User: The target is a DUF4087 domain-containing protein from Roseibium: MDGNWKIFRAAGLSVFLTGALGSGWAAAAETRCGWIQNPTPGNWWFTDADETWTIRTQGTPWEPLGMDRIGDISAGDYRKSNGNYGYGCACAEADTSIYEGEPYITAIHSFTQIPLSRCDSDPALAQ

The starting design is an 83-residue minibinder: MLYKFLAERLEDVTVIIFEGDEEKGTLVKIRKGARPLVAFEVKPDGEILIIALLLVKKVRYPAKSPEDLAEFLVKEFRRLIRR

This is the structural model for those sequences.
Amino acid sequence: MDGNWKIFRAAGLSVFLTGALGSGWAAAAETRCGWIQNPTPGNWWFTDADETWTIRTQGTPWEPLGMDRIGDISAGDYRKSNGNYGYGCACAEADTSIYEGEPYITAIHSFTQIPLSRCDSDPALAQ
Amino acid sequence: MLYKFLAERLEDVTVIIFEGDEEKGTLVKIRKGARPLVAFEVKPDGEILIIALLLVKKVRYPAKSPEDLAEFLVKEFRRLIRR
């Protein structure tokens, strides 16, 4: 367990690669709205009403399909929490999985950054 | 090892460590089930980022050993979850 946590994260990559087998099921992807967070380099997660979903973690080789659709969240309505790093509010159409108790986003089909007030006023996203 | 010292001192949580390098700090995530409670990014220079939900706090604690670091992180974790 100790020295293998990086390899453990990379093993989730094979599940990620097979997530698109049901091409006709793409219409079942879920739309989720919440906080898009990038608090430190290489660490991305998304907090909606259900979970805090891991998008990417530093030091691992994998990322979800469509990661590039997130773009530069600091160019939108954005709140800094650590230098230029921080968080925004967004809605995404995404595939998800739970692997060994950790929730992941495995694919991003669309991503729309929206005003921070939409997340600030949502009681399901209350801190 | 840092994981061992954290696991000994914490109950009913999962601890996950992503070892850093010269450029990236070591990330320590603590969660209960699927719920994240806190993340720490421990920099080589002794800066520690405490990440709780949307908030990031910076402290300086150049630990003397992995056990010293673990004791500090557990103290900070316990302080945070007590509200």
């Amino acid at each position: 367990m100790d020295g293998n946590w990086k390899i453990f994260r990379a093993a989730g990559l094979s599940v990620f690669l097979t997530g698109a087998l049901g091409s006709g099921w793409a219409a079942a992807a879920e739309t989720r709205c919440g906080w898009i967070q990038n608090p430190t380099p290489g660490n991305w997660w998304f907090t909606d009403a259900d979970e805090t979903w891991t998008i990417r973690t530093q030091g691992t080789p994998w990322e979800p399909l469509g990661m590039d659709r997130i773009g530069d969240i600091s160019a939108g309505d954005y709140r800094k929490s650590n230098g230029n790093y921080g968080y925004g509010c967004a809605c995404a159409e995404a595939d998800t999985s739970i692997y060994e108790g950790e929730p992941y986003i495995t694919a991003i089909h669309s991503f729309t950054q929206i005003p921070l007030s939409r997340c600030d006023s949502d009681p399901a996203l209350a801190q | 090892m840092l994981y061992k010292f954290l696991a000994e001192r914490l109950e009913d949580v999962t601890v996950i460590i992503f070892e850093g390098d010269e450029e990236k700090g070591t990330l320590v995530k603590i969660r209960k089930g699927a719920r994240p409670l806190v993340a720490f990014e421990v920099k080589p220079d002794g800066e520690i980022l405490i990440i709780a939900l949307l908030l990031v706090k910076k402290v300086r604690y150049p630990a003397k050993s992995p056990e010293d670091l673990a004791e500090f992180l557990v103290k900070e974790f316990r302080r945070l979850i007590r509200r």

How does it sit on the target?

Model: All structures and outcomes here are computed predictions, untested by experiment. The binder uses its strands and loops. Its L53 and L54 lie by target W35, Q37, Y87 and Q127, its K29 and R31 face the target's E100–E102 loop, and its F18, G25 and L27 meet the T57–T60 loop. Each variant is compared with the parent sequence, meaning the best design so far.

User: One variant combines Y3H, F18W and R31K. Binder Y3 has no stable contact, F18 rests on target T57 and T60, and R31 hydrogen-bonds to the target backbone at E100 and G101. What is the expected binding outcome?

Model: Probably greatly diminished binding. No reliable pose emerges, and this variant cannot show which change is responsible.

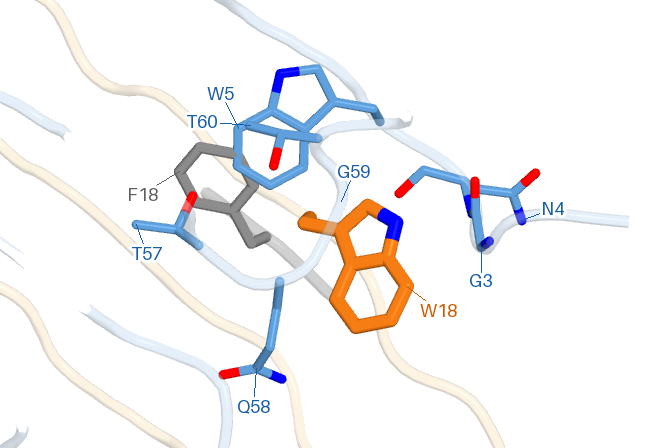
F18W near target T57, Q58 and T60, with the old side chain gray, the new one orange and target residues blue. The close-ups each come from a single predicted structure, whose polar contacts are dashed; only those that persist from model to model count as bonds in the text.

User: Summarise the consequence of R31K alone, at the arginine that also leans on target G101 and E102.

Model: Sharply reduced predicted binding, with no dependable pose, so this change could account for the previous result. Lysine keeps the charge, but probably cannot reproduce the spread of hydrogen bonds that arginine's guanidinium offers the target backbone.

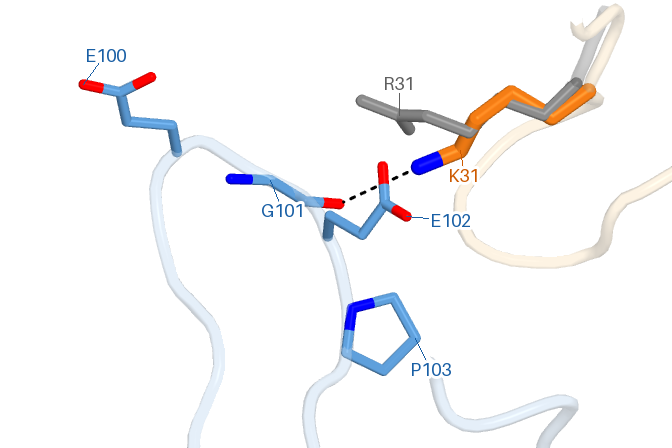
R31K beside target E100, G101, E102 and P103.

User: Binder L49 only grazes target T40 and N82. State how L49R alters the interaction.

Model: The modelled interaction is greatly diminished, and the binder's placement becomes uncertain. A long, charged side chain may be hard to accommodate on this strand.

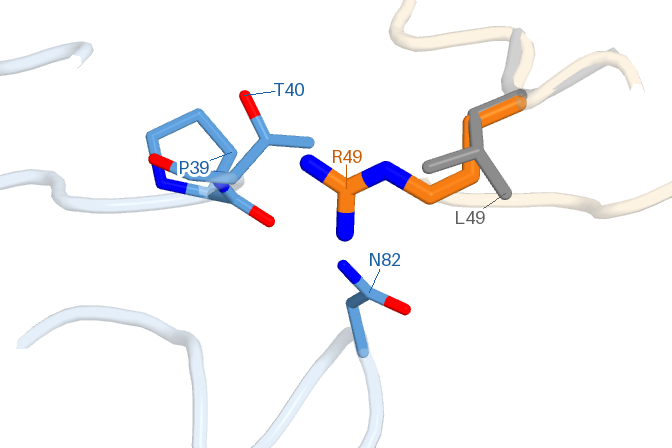
L49R laid onto the parent's pose, near target P39, T40 and N82.

User: Binder L54 nestles against target W35, Q37, Y87 and Q127. Would L54M be considered affinity-maturing?

Model: No, predicted affinity erodes badly and no convincing pose remains. Methionine is also hydrophobic, so this partly aromatic patch probably prefers leucine's compact, branched shape.

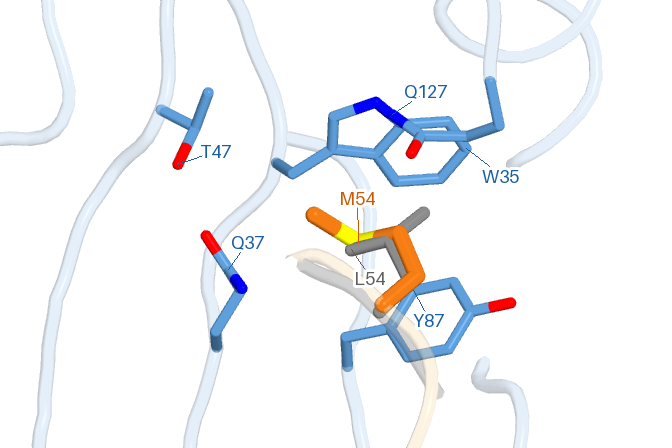
L54M among target W35, Q37, Y87 and Q127.

User: What is the expected outcome of G33L, at a loop glycine that just brushes target G101?

Model: Probably much weaker binding, without a settled pose. Contacts explain little here, but the loop may need a backbone conformation that only glycine adopts easily.

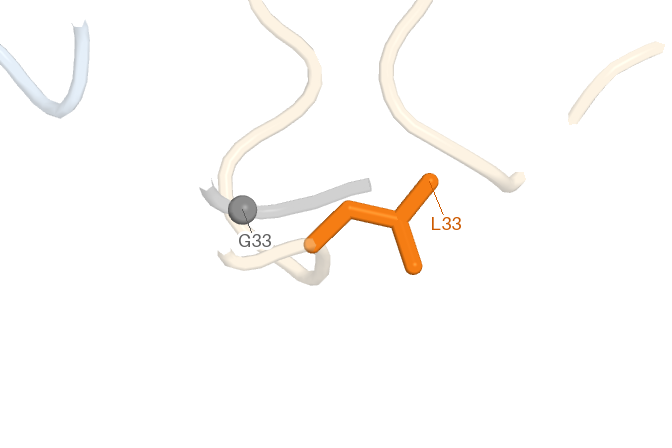
G33L laid onto the parent's pose, with no target residue close enough to draw.

User: Summarise the consequence of L49V, back at the light contact with target T40 and N82.

Model: Reduced predicted binding, though less severely than with arginine. The pose is again uncertain. Valine may be too short to fill the space that leucine occupies.

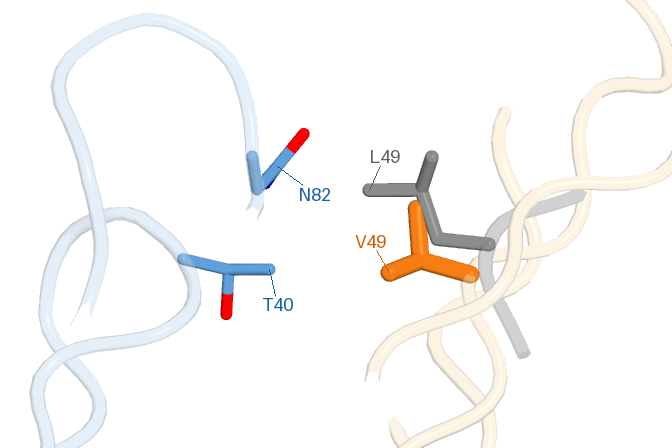
L49V near target T40 and N82.

User: Binder M1 has no lasting contact, R31 holds the target's E100–E102 loop, and L53 touches target Q127 while its backbone bonds to Q37. State how M1R, R31K and L53W together alter the interaction.

Model: It is predicted to be greatly diminished, with no trustworthy pose. R31K does that alone, so this says little about the other changes.

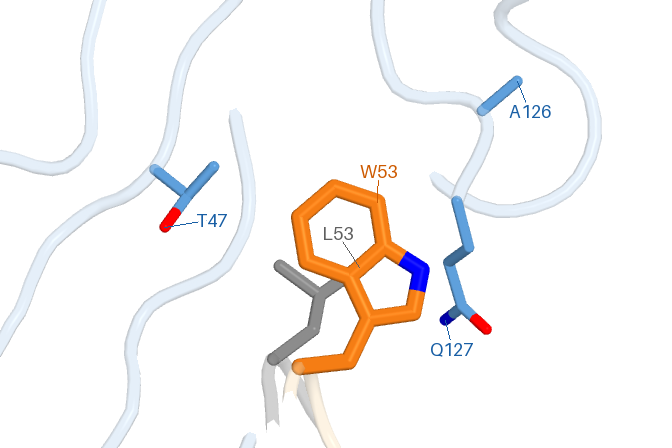
L53W near target T47, A126 and Q127.

User: Would M1F, I17S and K29D be affinity-maturing? Binder M1 and I17 make no steady contact, while K29 forms a salt bridge with target E102.

Model: No, computed affinity falls steeply and the pose is unresolved. Aspartate could repel target E102, and serine could weaken the binder's fold, but neither effect is isolated.

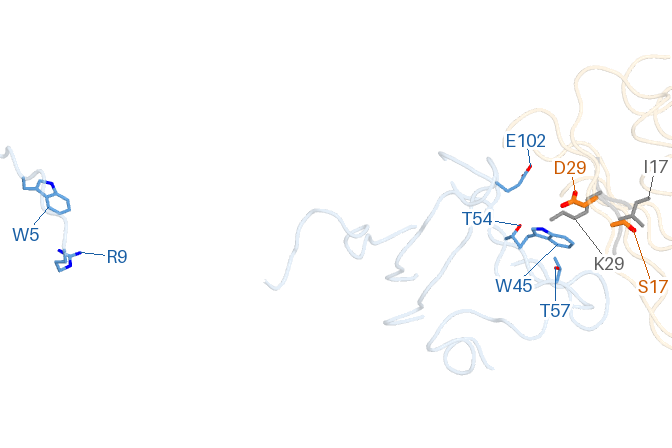
K29D and I17S, shown with target W45, T54, T57 and E102.

User: What is the expected outcome of L53Y, at the leucine lying against target Q127?

Model: Probably greatly improved binding, and this becomes the parent sequence. Y53 retains the backbone bond to target Q37, lies against W35, T47, L125 and Q127, and hydrogen-bonds to W35 and the L125 backbone. A ring with a polar tip may help settle this loop against the mixed aromatic and polar surface.

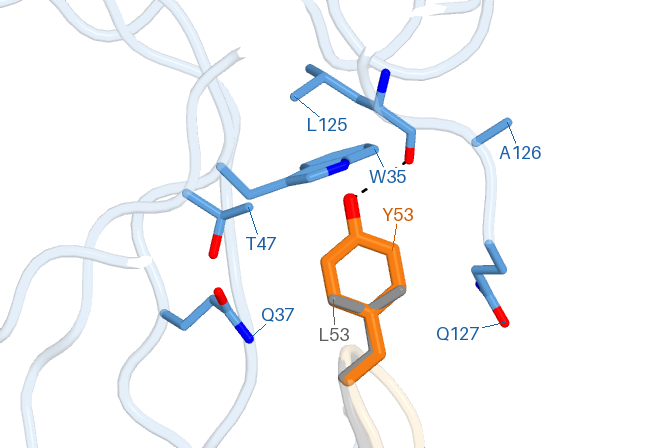
L53Y among target W35, Q37, T47, L125 and Q127.

User: Binder K24 only skims target Q58. Summarise the consequence of K24Y.

Model: Enhanced predicted binding, so the parent sequence now carries both tyrosines. Y24 rests against target P41 and Q58, and aromatic rings often pair well with proline, a plausible source of the gain. Elsewhere, binder Y3 reaches target F8, while binder A39 leaves target W45.

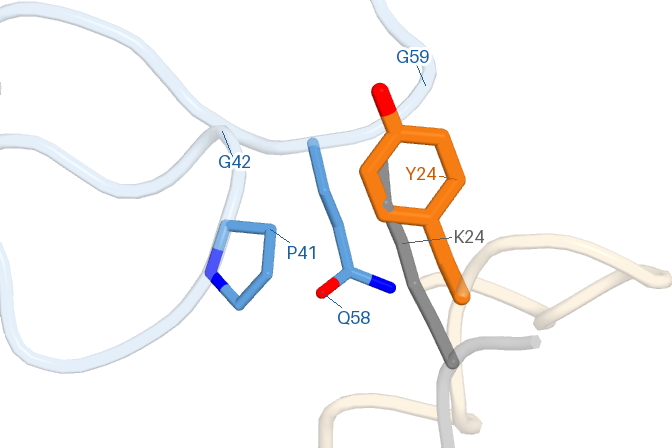
K24Y beside target P41 and Q58.

User: Binder K29 pairs with target E102, R35 has no stable contact, and V56 sits against target S81 and N82. State how K29L, R35T and V56N alter the interaction.

Model: The modelled interaction is greatly diminished. L29 touches target W45 and loses the salt bridge, N56 hydrogen-bonds to target S81, and T35 stays out of contact. The pose shifts, costing binder R31 its bond to target E100 and binder A34 its contact with P103. A looser hold on that loop may be the cause, though no single change can be blamed.

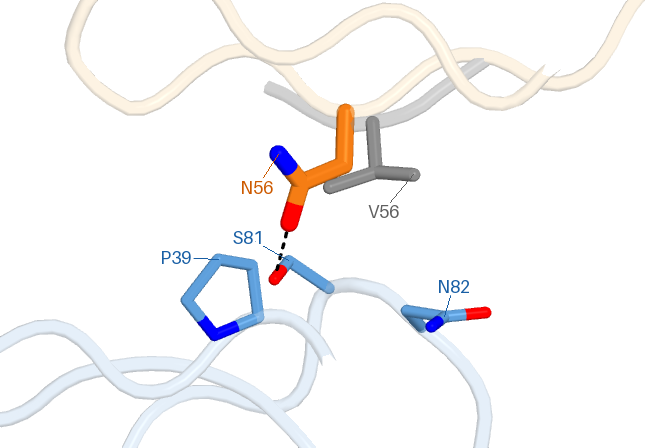
V56N near target P39, S81 and N82.

User: Would A7K, at a binder helix position with no steady target contact, be affinity-maturing?

Model: No, predicted affinity stays about flat, and the change is not kept. K7 also stays clear of the target, which probably explains the indifference.

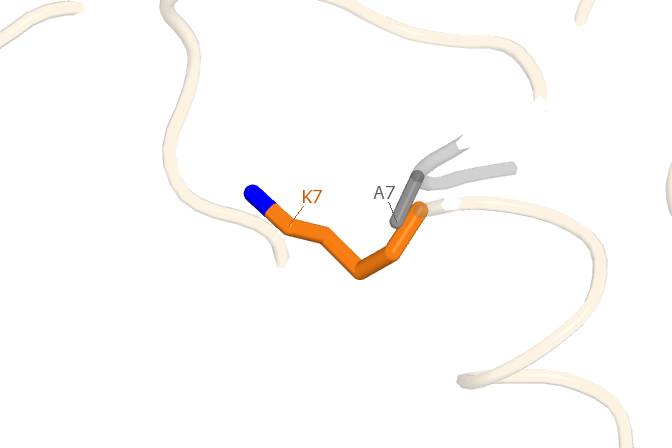
A7K, with no target residue close enough to draw.

User: Binder L37, on a strand, has no lasting target contact either. What is the expected outcome of L37R?

Model: Probably diminished binding. R37 reaches target E51 and hydrogen-bonds to T52, but the pose shifts. Binder R31 gives up target E100 and pairs with E51, and binder A34 leaves target P103. The new contacts apparently fail to repay those displaced.

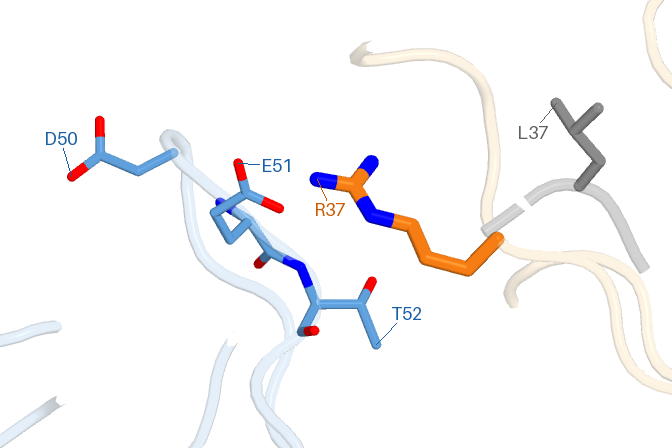
L37R near target D50, E51 and T52.

User: Summarise the consequence of F18E, K29R and L49I. Binder F18 lies against target A10, T57 and T60, K29 pairs with target E102, and L49 grazes target T40 and N82.

Model: Enhanced predicted binding, and all three changes enter the parent sequence. E18 hydrogen-bonds to target T57 and the G59 backbone, R29 keeps the salt bridge and adds contact with target T57, and I49 settles against target T40. The pose shifts, with binder E41 gaining a bond to target N43 and binder Y24 leaving Q58. Polar partners may suit the threonine-rich loop, but the credit cannot be divided.

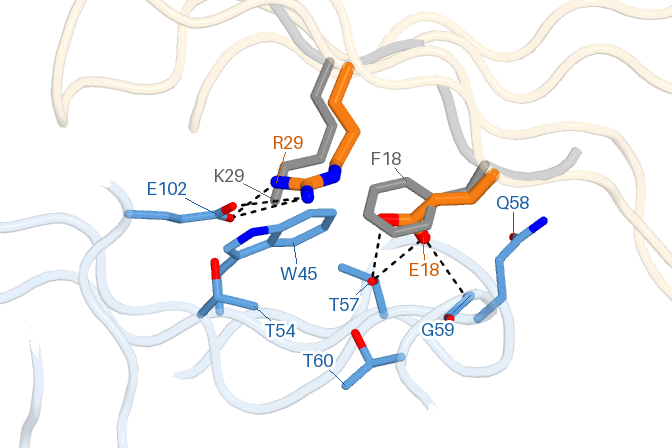
F18E and K29R with target T57, G59, T60 and E102.

User: Binder Y53 now covers target W35, T47 and Q127 and bonds to the L125 backbone and, through its own backbone, to Q37. State how Y53G alters the interaction.

Model: The predicted interaction is essentially unaltered, and the parent sequence stands. G53 keeps only the backbone bond to target Q37, while binder L54 picks up target Q127. The contacts do not explain why losing the ring costs so little. Perhaps the changes adopted since L53Y make it dispensable.

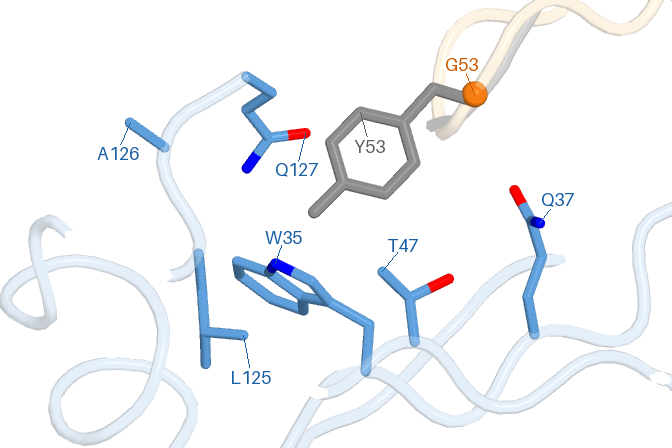
Y53G among target W35, Q37, T47, L125 and Q127.

User: Binder L27 rests on target T57 and Q58. Would L27Q be affinity-maturing?

Model: No, it erodes predicted affinity. Q27 hydrogen-bonds to target N43 instead, while binder E18 loses its bond to target G59 and binder G25 its bond to Q58. Leucine's nonpolar bulk probably supports those neighbouring bonds.

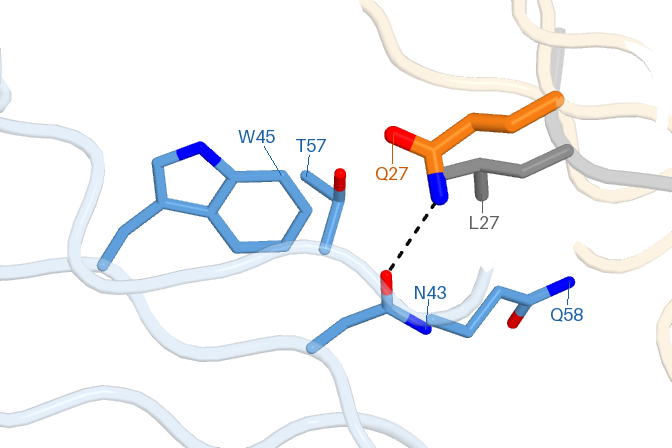
L27Q near target N43, T57 and Q58.

User: What is the expected outcome of E18Q, I51L and Y53F? Binder E18 bonds to target T57 and G59, I51 touches target P39, and Y53 covers target W35, T47 and Q127 while bonding to Q37 and L125.

Model: Probably about unchanged binding, so none is kept. Q18 bonds to target T57 and the Q58 backbone, L51 adds target W45, and F53 keeps the ring contacts without the hydrogen bonds. Binder R31 loses a salt bridge to target E102. These may be tolerated swaps, or their effects may cancel.

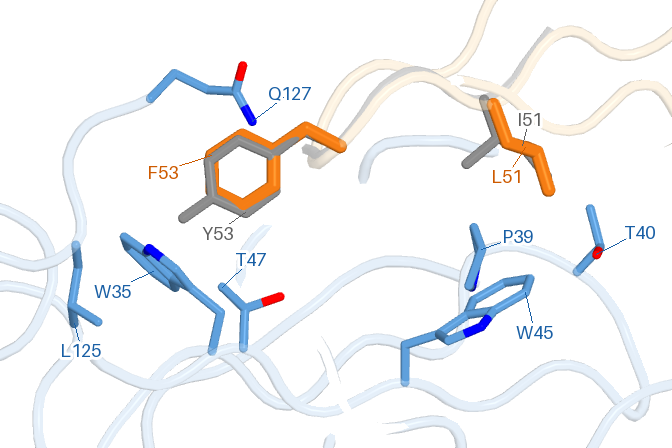
Y53F and I51L with target W35, P39, W45, T47 and Q127.

User: Which design is best overall?

Model: The one carrying F18E, K24Y, K29R, L49I and L53Y, which has a confidently modelled interface and is predicted to bind far better than the start: MLYKFLAERLEDVTVIIEEGDEEYGTLVRIRKGARPLVAFEVKPDGEIIIIAYLLVKKVRYPAKSPEDLAEFLVKEFRRLIRR

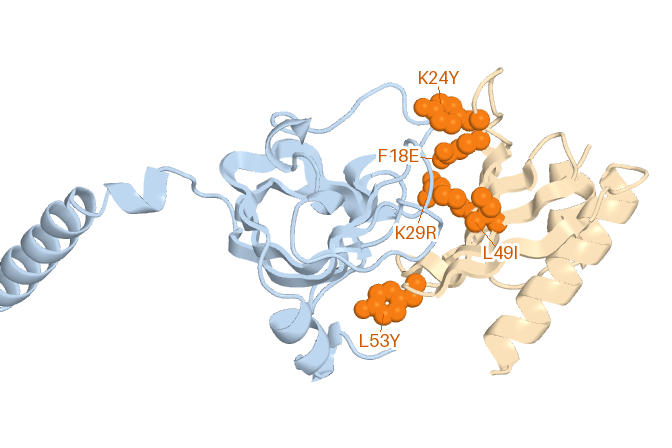
The final complex, with the target pale blue, the binder pale orange and side chains that differ from the start as orange spheres.

User: What does this target want from a binder?

Model: At the target's E100–E102 loop, the predictions favor arginine at binder position 31 and probably a positive charge at 29. At its T57–G59 stretch, they favor leucine at 27, with a hydrogen-bonding side chain fitting at 18. They also favor tyrosine at 24 against target P41, leucine at 54 against W35 and Y87, and leucine or isoleucine at 49 by T40. Tyrosine at 53 brings a large early gain, although by the end glycine, which keeps the backbone bond to target Q37, does about as well.

They disfavor lysine at 31, methionine at 54, leucine in place of G33, and arginine or valine at 49. They also disfavor new polar contacts that displace established ones, as with glutamine at 27 and arginine at 37.